# Tuning a nanobody against a DUF2491 protein

The target is a DUF2491 domain-containing protein from Gammaproteobacteria.

Target sequence: MFNWFKKKTTPEVSVPKSPEILGLRLGGAFELDDLKLRLIEPDLVIEGASRTQLIKAVGVVQLDEQTRLIRYYTDDEGFIQVLTQGETEADVSEVKLYYFYDTKPIDTESEWKHLLHNQIVQPTWELEGHTFDKVWDNSKPVAMTEKTWLENGSISETDQFVMIYEREVGNDIFESVLVSGEEKIIHNRAERCLSTSTGINLSPTDFKLIG

Starting nanobody, numbered sequentially along the chain: QVQLVESGGGLVQPGGSLRLSCAASGFSSREFSYQNVGWFRQAPGQGLEAVAAILAPFNGKYYADSVKGRFTISRDNSKNTLYLQMNSLRAEDTAVYYCAAARSPDDFFNGVNAYWGQGTLVTVSS

Co-folded model of the target and the binder:
Amino acid sequence: MFNWFKKKTTPEVSVPKSPEILGLRLGGAFELDDLKLRLIEPDLVIEGASRTQLIKAVGVVQLDEQTRLIRYYTDDEGFIQVLTQGETEADVSEVKLYYFYDTKPIDTESEWKHLLHNQIVQPTWELEGHTFDKVWDNSKPVAMTEKTWLENGSISETDQFVMIYEREVGNDIFESVLVSGEEKIIHNRAERCLSTSTGINLSPTDFKLIG
Amino acid sequence: QVQLVESGGGLVQPGGSLRLSCAASGFSSREFSYQNVGWFRQAPGQGLEAVAAILAPFNGKYYADSVKGRFTISRDNSKNTLYLQMNSLRAEDTAVYYCAAARSPDDFFNGVNAYWGQGTLVTVSS
């Protein structure tokens, strides 16, 4: 319901190109290493990830002068998230594969305040019978603004308030839950939701570019 | 046993450069990645001042106004090591420099529930 692809197109689209890193790009495709993923998939909340995925949108969060979080949204209801401090492969510090799990609308200011101040700062998050532990001891969620390039050339913007939880699945394999309170202004009115996504880290051998 | 060990301090003339290192041991690589890490300094007779930090979860960087544009913080998670490149050094940069790690930004900046190194002396003098 509350997703980037439903935002009204803006006429300021003179930005001709979304970011490309690791060969990932809007309209590009990649292939997951099917063997590695299938070995761990029975222990994950994620299931049924497509081997071949097409990139349908690109989101960027500028965290500071050098640091960007880049999300390559796919036709598989997920995204590859890249954390980088520059423009080259050597500048990339983290790559994760996330899948959308749930979205819940937040209809009142009271619910919104409770979400941000109480829920997404709790020490644990329960999902599918698993307990995920808060990664950071932050007393507030991390605020950020994502700009997303869509295939039609439009750009959307979403404010996000984020916490990450994780659990160890096996030896040095962790599954994360990205918990996001999301807000955007539509017709002078705030639209808000709680979005949850589950994810795993990727290494360079876990995917390859195609096409 | 978590331990932070600074190195790279010394005597340098104004306008010079130094690179400080902080080796972290006793963390797994995962535990180190959760830490807000950075540098404090203390000049003789002064309080502690936060100099630079890399803040979890997204590696956001903090610099004190007095060092912006001259100092660069970085980390190498494969070596559990934190660095501070100090360029264009001035007499007022003379201090003992400490590296520190904490699980939240608030704890890092307040110095509460933090791991601390023993310090390394930087002297900027003609």
């Amino acid at each position: 319901m509350f997703n980037w692809f439903k935002k009204k197109t803006t006429p300021e689209v003179s930005v001709p190109k979304s970011p490309e890193i690791l060969g990932l790009r809007l309209g590009g495709a990649f292939e997951l290493d099917d063997l590695k993923l299938r070995l761990i998939e029975p222990d994950l909340v994620i299931e049924g990830a497509s081997r071949t995925q097409l990139i349908k949108a690109v989101g960027v969060v500028q965290l500071d002068e050098q640091t960007r979080l880049i999300r390559y949204y796919t036709d598989d209801e997920g995204f590859i998230q890249v954390l980088t401090q520059g423009e080259t492969e050597a500048d990339v510090s983290e790559v994760k594969l996330y899948y959308f799990y749930d979205t819940k609308p937040i209809d009142t200011e009271s619910e919104w305040k409770h979400l941000l101040h109480n829920q997404i700062v709790q020490p644990t998050w329960e999902l599918e019978g698993h307990t995920f532990d808060k990664v950071w001891d932050n007393s507030k969620p991390v605020a950020m603004t994502e700009k997303t390039w869509l295939e039609n050339g439009s750009i959307s913007e979403t404010d996000q308030f984020v916490m990450i939880y994780e659990r160890e699945v096996g030896n040095d394999i962790f599954e994360s839950v990205l918990v996001s309170g999301e807000e955007k202004i539509i017709h002078n009115r705030a639209e808000r939701c709680l979005s949850t996504s589950t994810g795993i880290n990727l290494s360079p051998t876990d995917f390859k570019l195609i096409g | 046993q978590v331990q932070l060990v600074e190195s790279g301090g010394g005597l340098v003339q104004p306008g010079g450069s130094l690179r400080l290192s902080c080796a972290a041991s006793g963390f797994s690589s995962r535990e180190f990645s959760y830490q807000n890490v950075g540098w404090f300094r203390q000049a003789p007779g002064q309080g502690l001042e936060a100099v630079a930090a890399i803040l979890a979860p997204f590696n956001g960087k903090y610099y004190a106004d007095s060092v912006k544009g001259r100092f660069t913080i970085s980390r190498d998670n494969s070596k559990n090591t934190l660095y501070l490149q100090m360029n264009s050094l001035r007499a007022e940069d003379t201090a003992v420099y400490y590296c520190a790690a904490a699980r939240s930004p608030d704890d890092f900046f307040n110095g509460v529930n933090a791991y601390w190194g023993q310090g390394t002396l930087v002297t900027v003098s003609s």

All structures and effects on binding described here were computed, and none has been tested experimentally.

## A56L and N59T

Mutating the nanobody's CDR2 with A56L and N59T was predicted to weaken binding. A56 had only grazed the target's W136 and N138, while N59 had brushed target residues including L83, Q85 and S93. The candidate could not be placed reliably, and those faint contacts did not explain the loss.

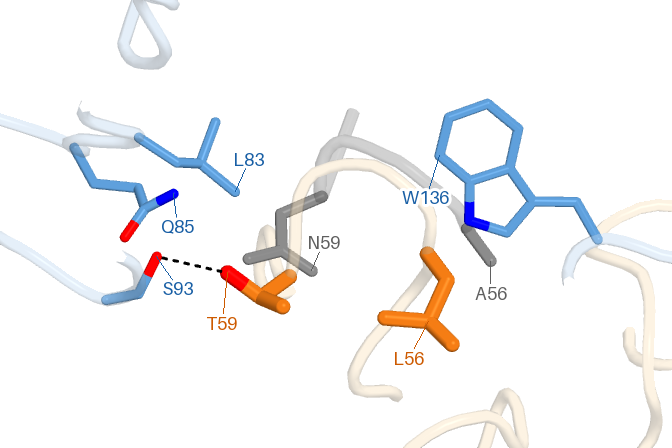
A56L and N59T near target residues L83, Q85, S93 and W136, with old side chains in gray, new ones in orange and the target's in blue. Each close-up shows one of several predicted models, with close polar atoms joined by dashes; the description keeps to bonds found in a majority of the models.

## F58G

F58G came out behind the starting design in the prediction. The CDR2 phenylalanine had rested on a hydrophobic patch formed by the target's L63, L69, W136, V142, M144 and I164. Glycine has no side chain to cover such a surface, which probably explains why no convincing binding position emerged.

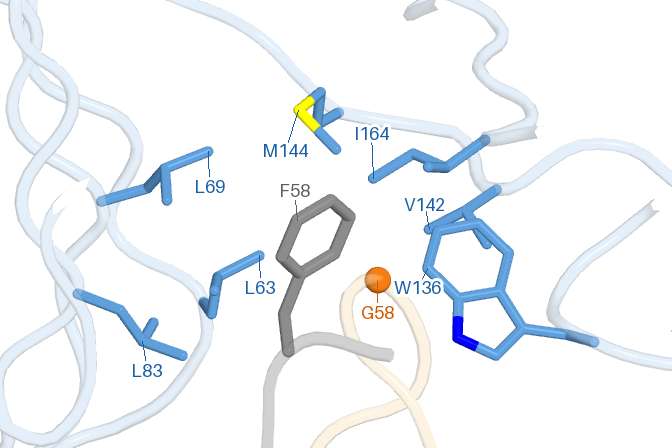
F58G laid onto the earlier pose, among target residues including L63, L69, W136 and I164.

## K61R and S104N

Together, K61R in CDR2 and S104N in CDR3 were predicted to be harmless but no better, so neither was kept. R61 preserved the lysine's backbone hydrogen bond to the target's D64. N104 lay against target D137, as serine had, and added a hydrogen bond to its backbone. Meanwhile the nanobody's R103 lost its packing against D137, perhaps offsetting that bond.

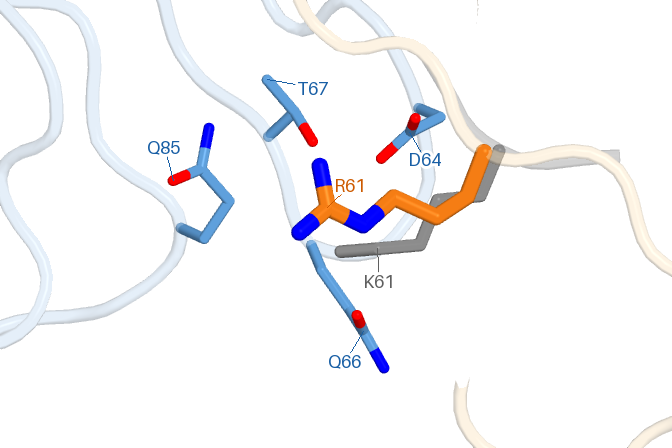
K61R beside the target's D64, Q66, T67 and Q85.

## K61R

On its own, K61R left predicted binding about level. The arginine retained the backbone bond to target D64 and reached target Q85. Elsewhere, the nanobody's R30 was no longer near the like-charged target K96, but its D106 lost a hydrogen bond to target S139. The starting design stayed in place.

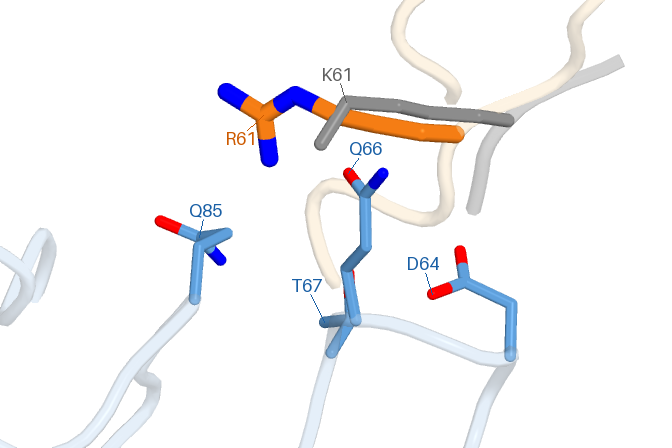
The K61R mutation with target residues D64, Q66, T67 and Q85.

## R30P and S104G

Pairing R30P with S104G brought a large predicted loss. In CDR1, R30 had formed a salt bridge with the target's E166 and leaned on its F174, while S104 had touched target D137. Proline removes the charge and glycine can loosen a loop, so either could have contributed. The new arrangement was too uncertain to interpret.

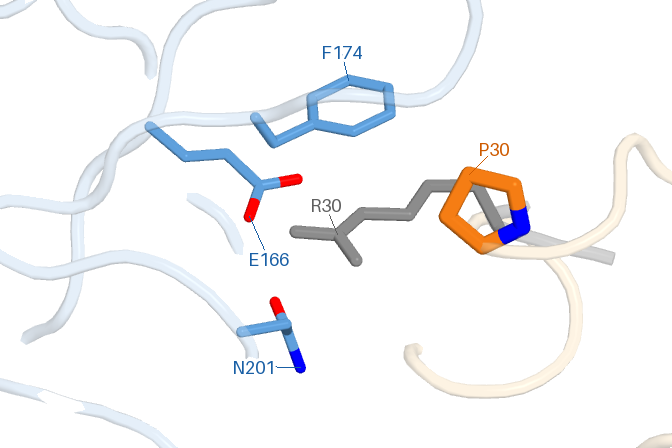
R30P overlaid on the earlier pose, near target residues E166, F174 and N201.

## R30V and P57F

The candidate carrying R30V and P57F was computed to be unfavorable, and it had no dependable placement. Valine cannot reproduce R30's salt bridge to target E166. In CDR2, P57 had sat against the target's W136 and V142, where phenylalanine may be too bulky. The two effects could not be separated.

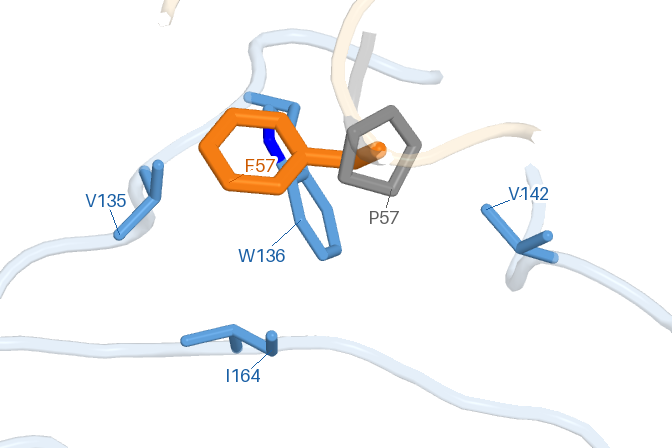
P57F superimposed on the earlier pose, with the target's V135, W136, V142 and I164.

## R103Y

R103Y was predicted to be harmful. This CDR3 arginine had hydrogen-bonded to the backbone of target V135 and engaged target D137 through packing, a salt bridge and a bond between backbones. A neutral, rigid tyrosine plausibly suits that acidic loop less well, although its own contacts were unresolved.

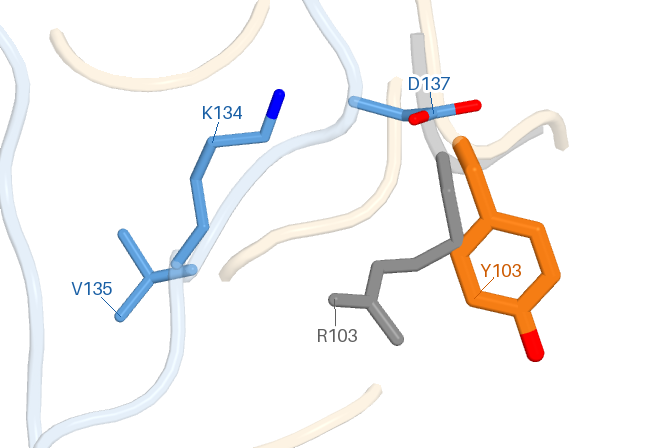
R103Y alongside target residues K134, V135 and D137.

## P57A and F58G

Combining P57A with F58G was predicted to weaken binding. Both mutations trimmed side chains that had met the target's W136 and V142, and no clear binding position remained. F58G had already been unfavorable alone, so this candidate said little about alanine at position 57.

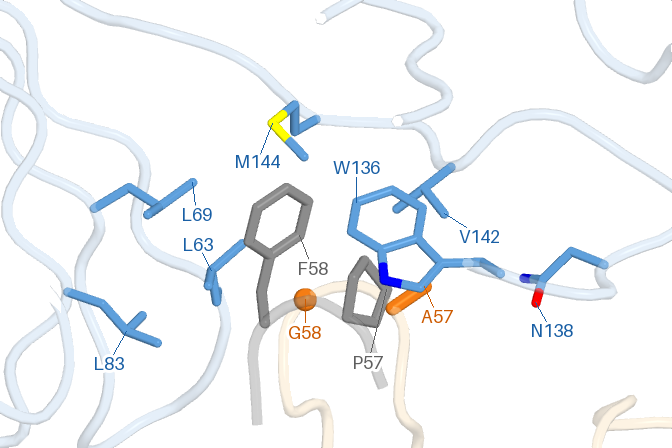
P57A and F58G by target residues including L63, L69, W136 and V142.

## F58A

With F58A, the nanobody came out far behind the starting design in the prediction and could not be positioned with confidence. A methyl group presumably covers too little of the hydrophobic surface around target L63, L69 and W136 to replace the ring. The contacts did not explain why alanine fared worse than glycine.

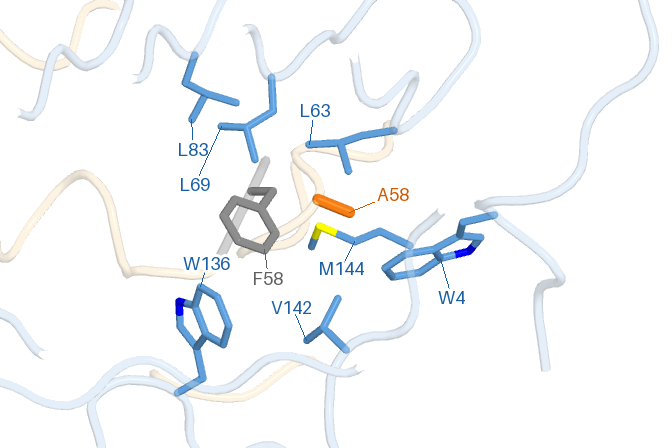
F58A with target residues including L63, L69, W136 and M144.

## P57V

P57V produced a large predicted gain and became the best design so far. Valine touched the same target residues as proline, W136 and V142, but the contacts around it shifted. The nanobody's A56 gained a backbone hydrogen bond to target W136, and its F58 exchanged target V142 for L83. Farther away, R30 was no longer close to target K96, and R103 lost its backbone bond with target D137.

Removing proline's ring may have let CDR2 settle more comfortably while keeping a compact hydrophobic side chain.

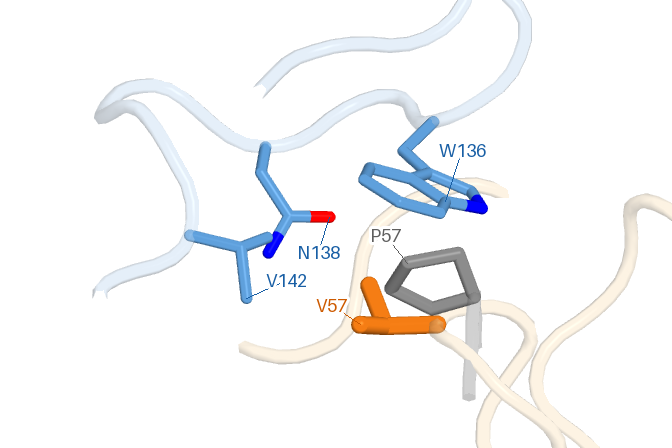
P57V next to the target's W136, N138 and V142.

## R30E and S104R

Added to the P57V design, R30E and S104R were computed to be strongly unfavorable, leaving no trustworthy complex. R30E put a negative charge where arginine had paired with target E166, making repulsion a likely cause. The bulkier R104, replacing a serine that lay against target D137, could also have contributed.

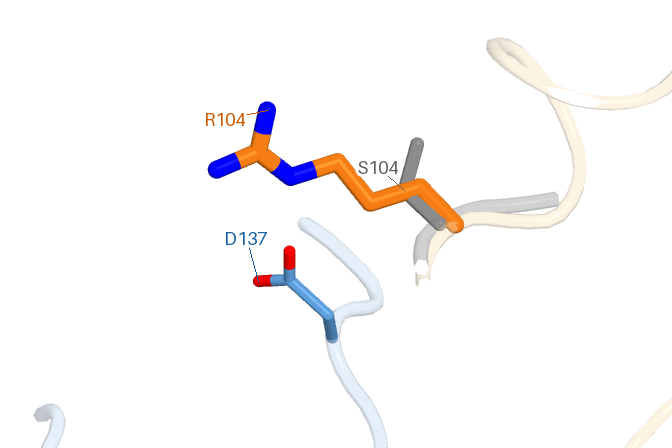
S104R laid onto the earlier pose beside target D137.

## S104K and P105S

The CDR3 mutations S104K and P105S came out behind the P57V design in the prediction. Lysine lay against target D137 much as serine had, without forming a salt bridge. P105 had rested on target N138, whereas S105 found no consistent partner. Losing that contact or proline's stiffness may have mattered, though the lysine could share the blame.

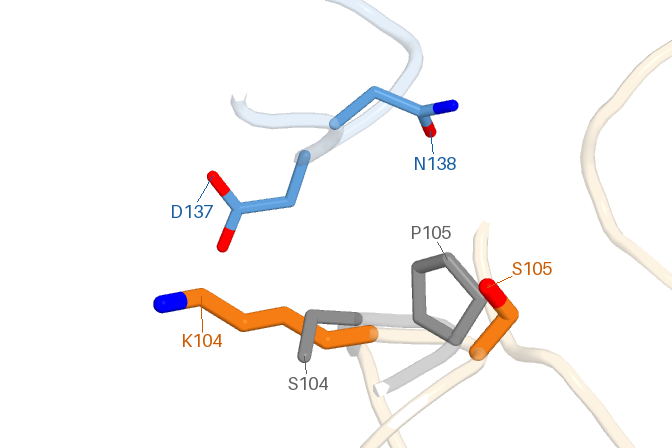
S104K and P105S with target residues D137 and N138.

## K61R and S104N with V57

On the P57V design, K61R and S104N were predicted to strengthen binding, and both joined the best design so far. Here K61 had only skimmed the target's D64 and Q66, while R61 made a backbone hydrogen bond to D64 and lay against target Q85. N104 replaced serine's packing against target D137 with a hydrogen bond to its backbone.

The same pair had made no difference earlier, possibly because K61 already had the D64 bond then. Neither mutation was tried alone on this background.

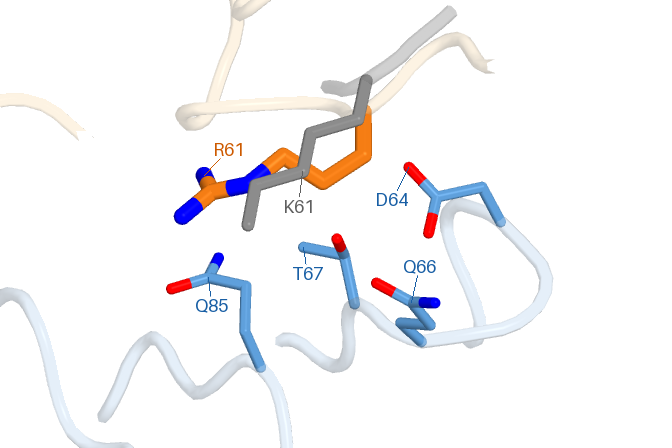
K61R shown with D64, Q66, T67 and Q85 of the target.

## R30N

Introducing R30N into the updated design caused a large predicted loss, with no reliable binding position. Asparagine is short and neutral, so it cannot form the salt bridge to target E166 and may fall short of target F174. Unlike the earlier paired mutations, this candidate isolated the importance of R30.

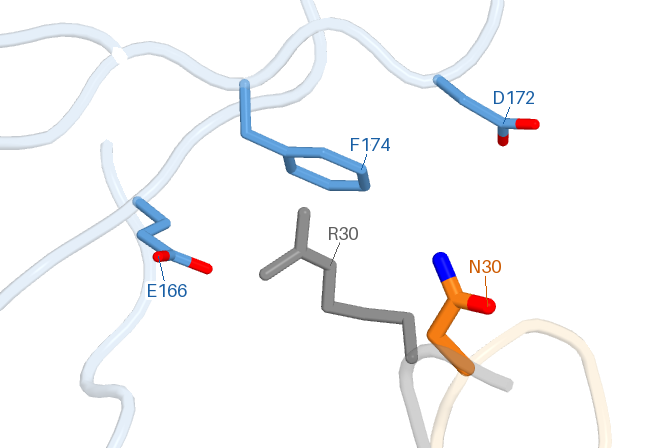
R30N overlaid on the earlier pose, near the target's E166, D172 and F174.

## N104K

N104K was computed to be unfavorable relative to the best design so far. Asparagine's hydrogen bond to the backbone of target D137 gave way to simple packing. Although lysine beside aspartate looks attractive, no salt bridge appeared, suggesting that a well-placed hydrogen bond was worth more here than a nearby opposite charge.

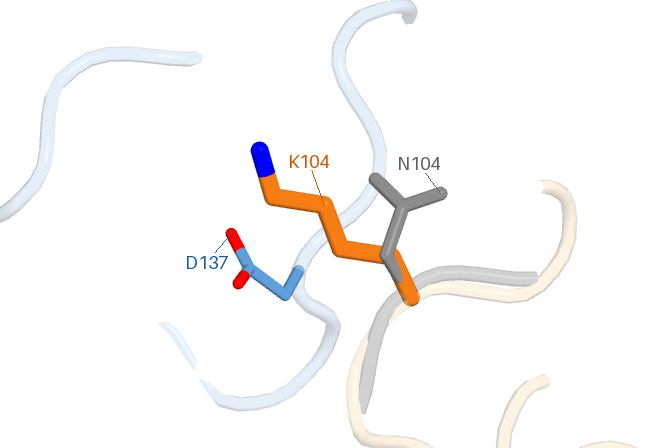
N104K beside target residue D137.

## What the predictions favor

The best design overall carried P57V, K61R and S104N. It came out far ahead of the start in the prediction, with moderate confidence in its modeled interface.

Final sequence: QVQLVESGGGLVQPGGSLRLSCAASGFSSREFSYQNVGWFRQAPGQGLEAVAAILAVFNGRYYADSVKGRFTISRDNSKNTLYLQMNSLRAEDTAVYYCAAARNPDDFFNGVNAYWGQGTLVTVSS

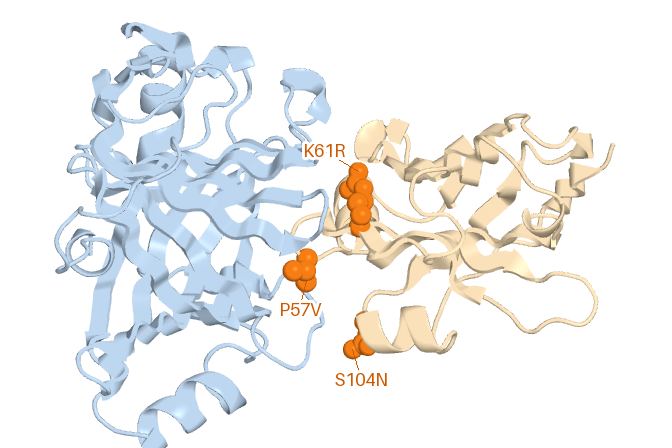
The final complex, with the target in pale blue, the nanobody in pale orange and the side chains from P57V, K61R and S104N as orange spheres.

The predictions favor a nanobody that covers the target's hydrophobic patch around L63, L69, L83, W136 and I164 with a large nonpolar side chain such as F58, next to a compact V57. They also favor a long, positive side chain at position 30, where arginine meets target E166 and F174. The nanobody's Y34 also hydrogen-bonds to E166 but was never varied.

Along the target's V135 to N138 loop, the preferred arrangement has R103 and N104 bonding to the backbone and P105 resting on N138. R61, near target D64 and Q85, was predicted to help only in combination with N104 and V57. The clearest changes to avoid are shrinking F58 and giving up R30, followed by tyrosine at 103 and lysine in place of N104.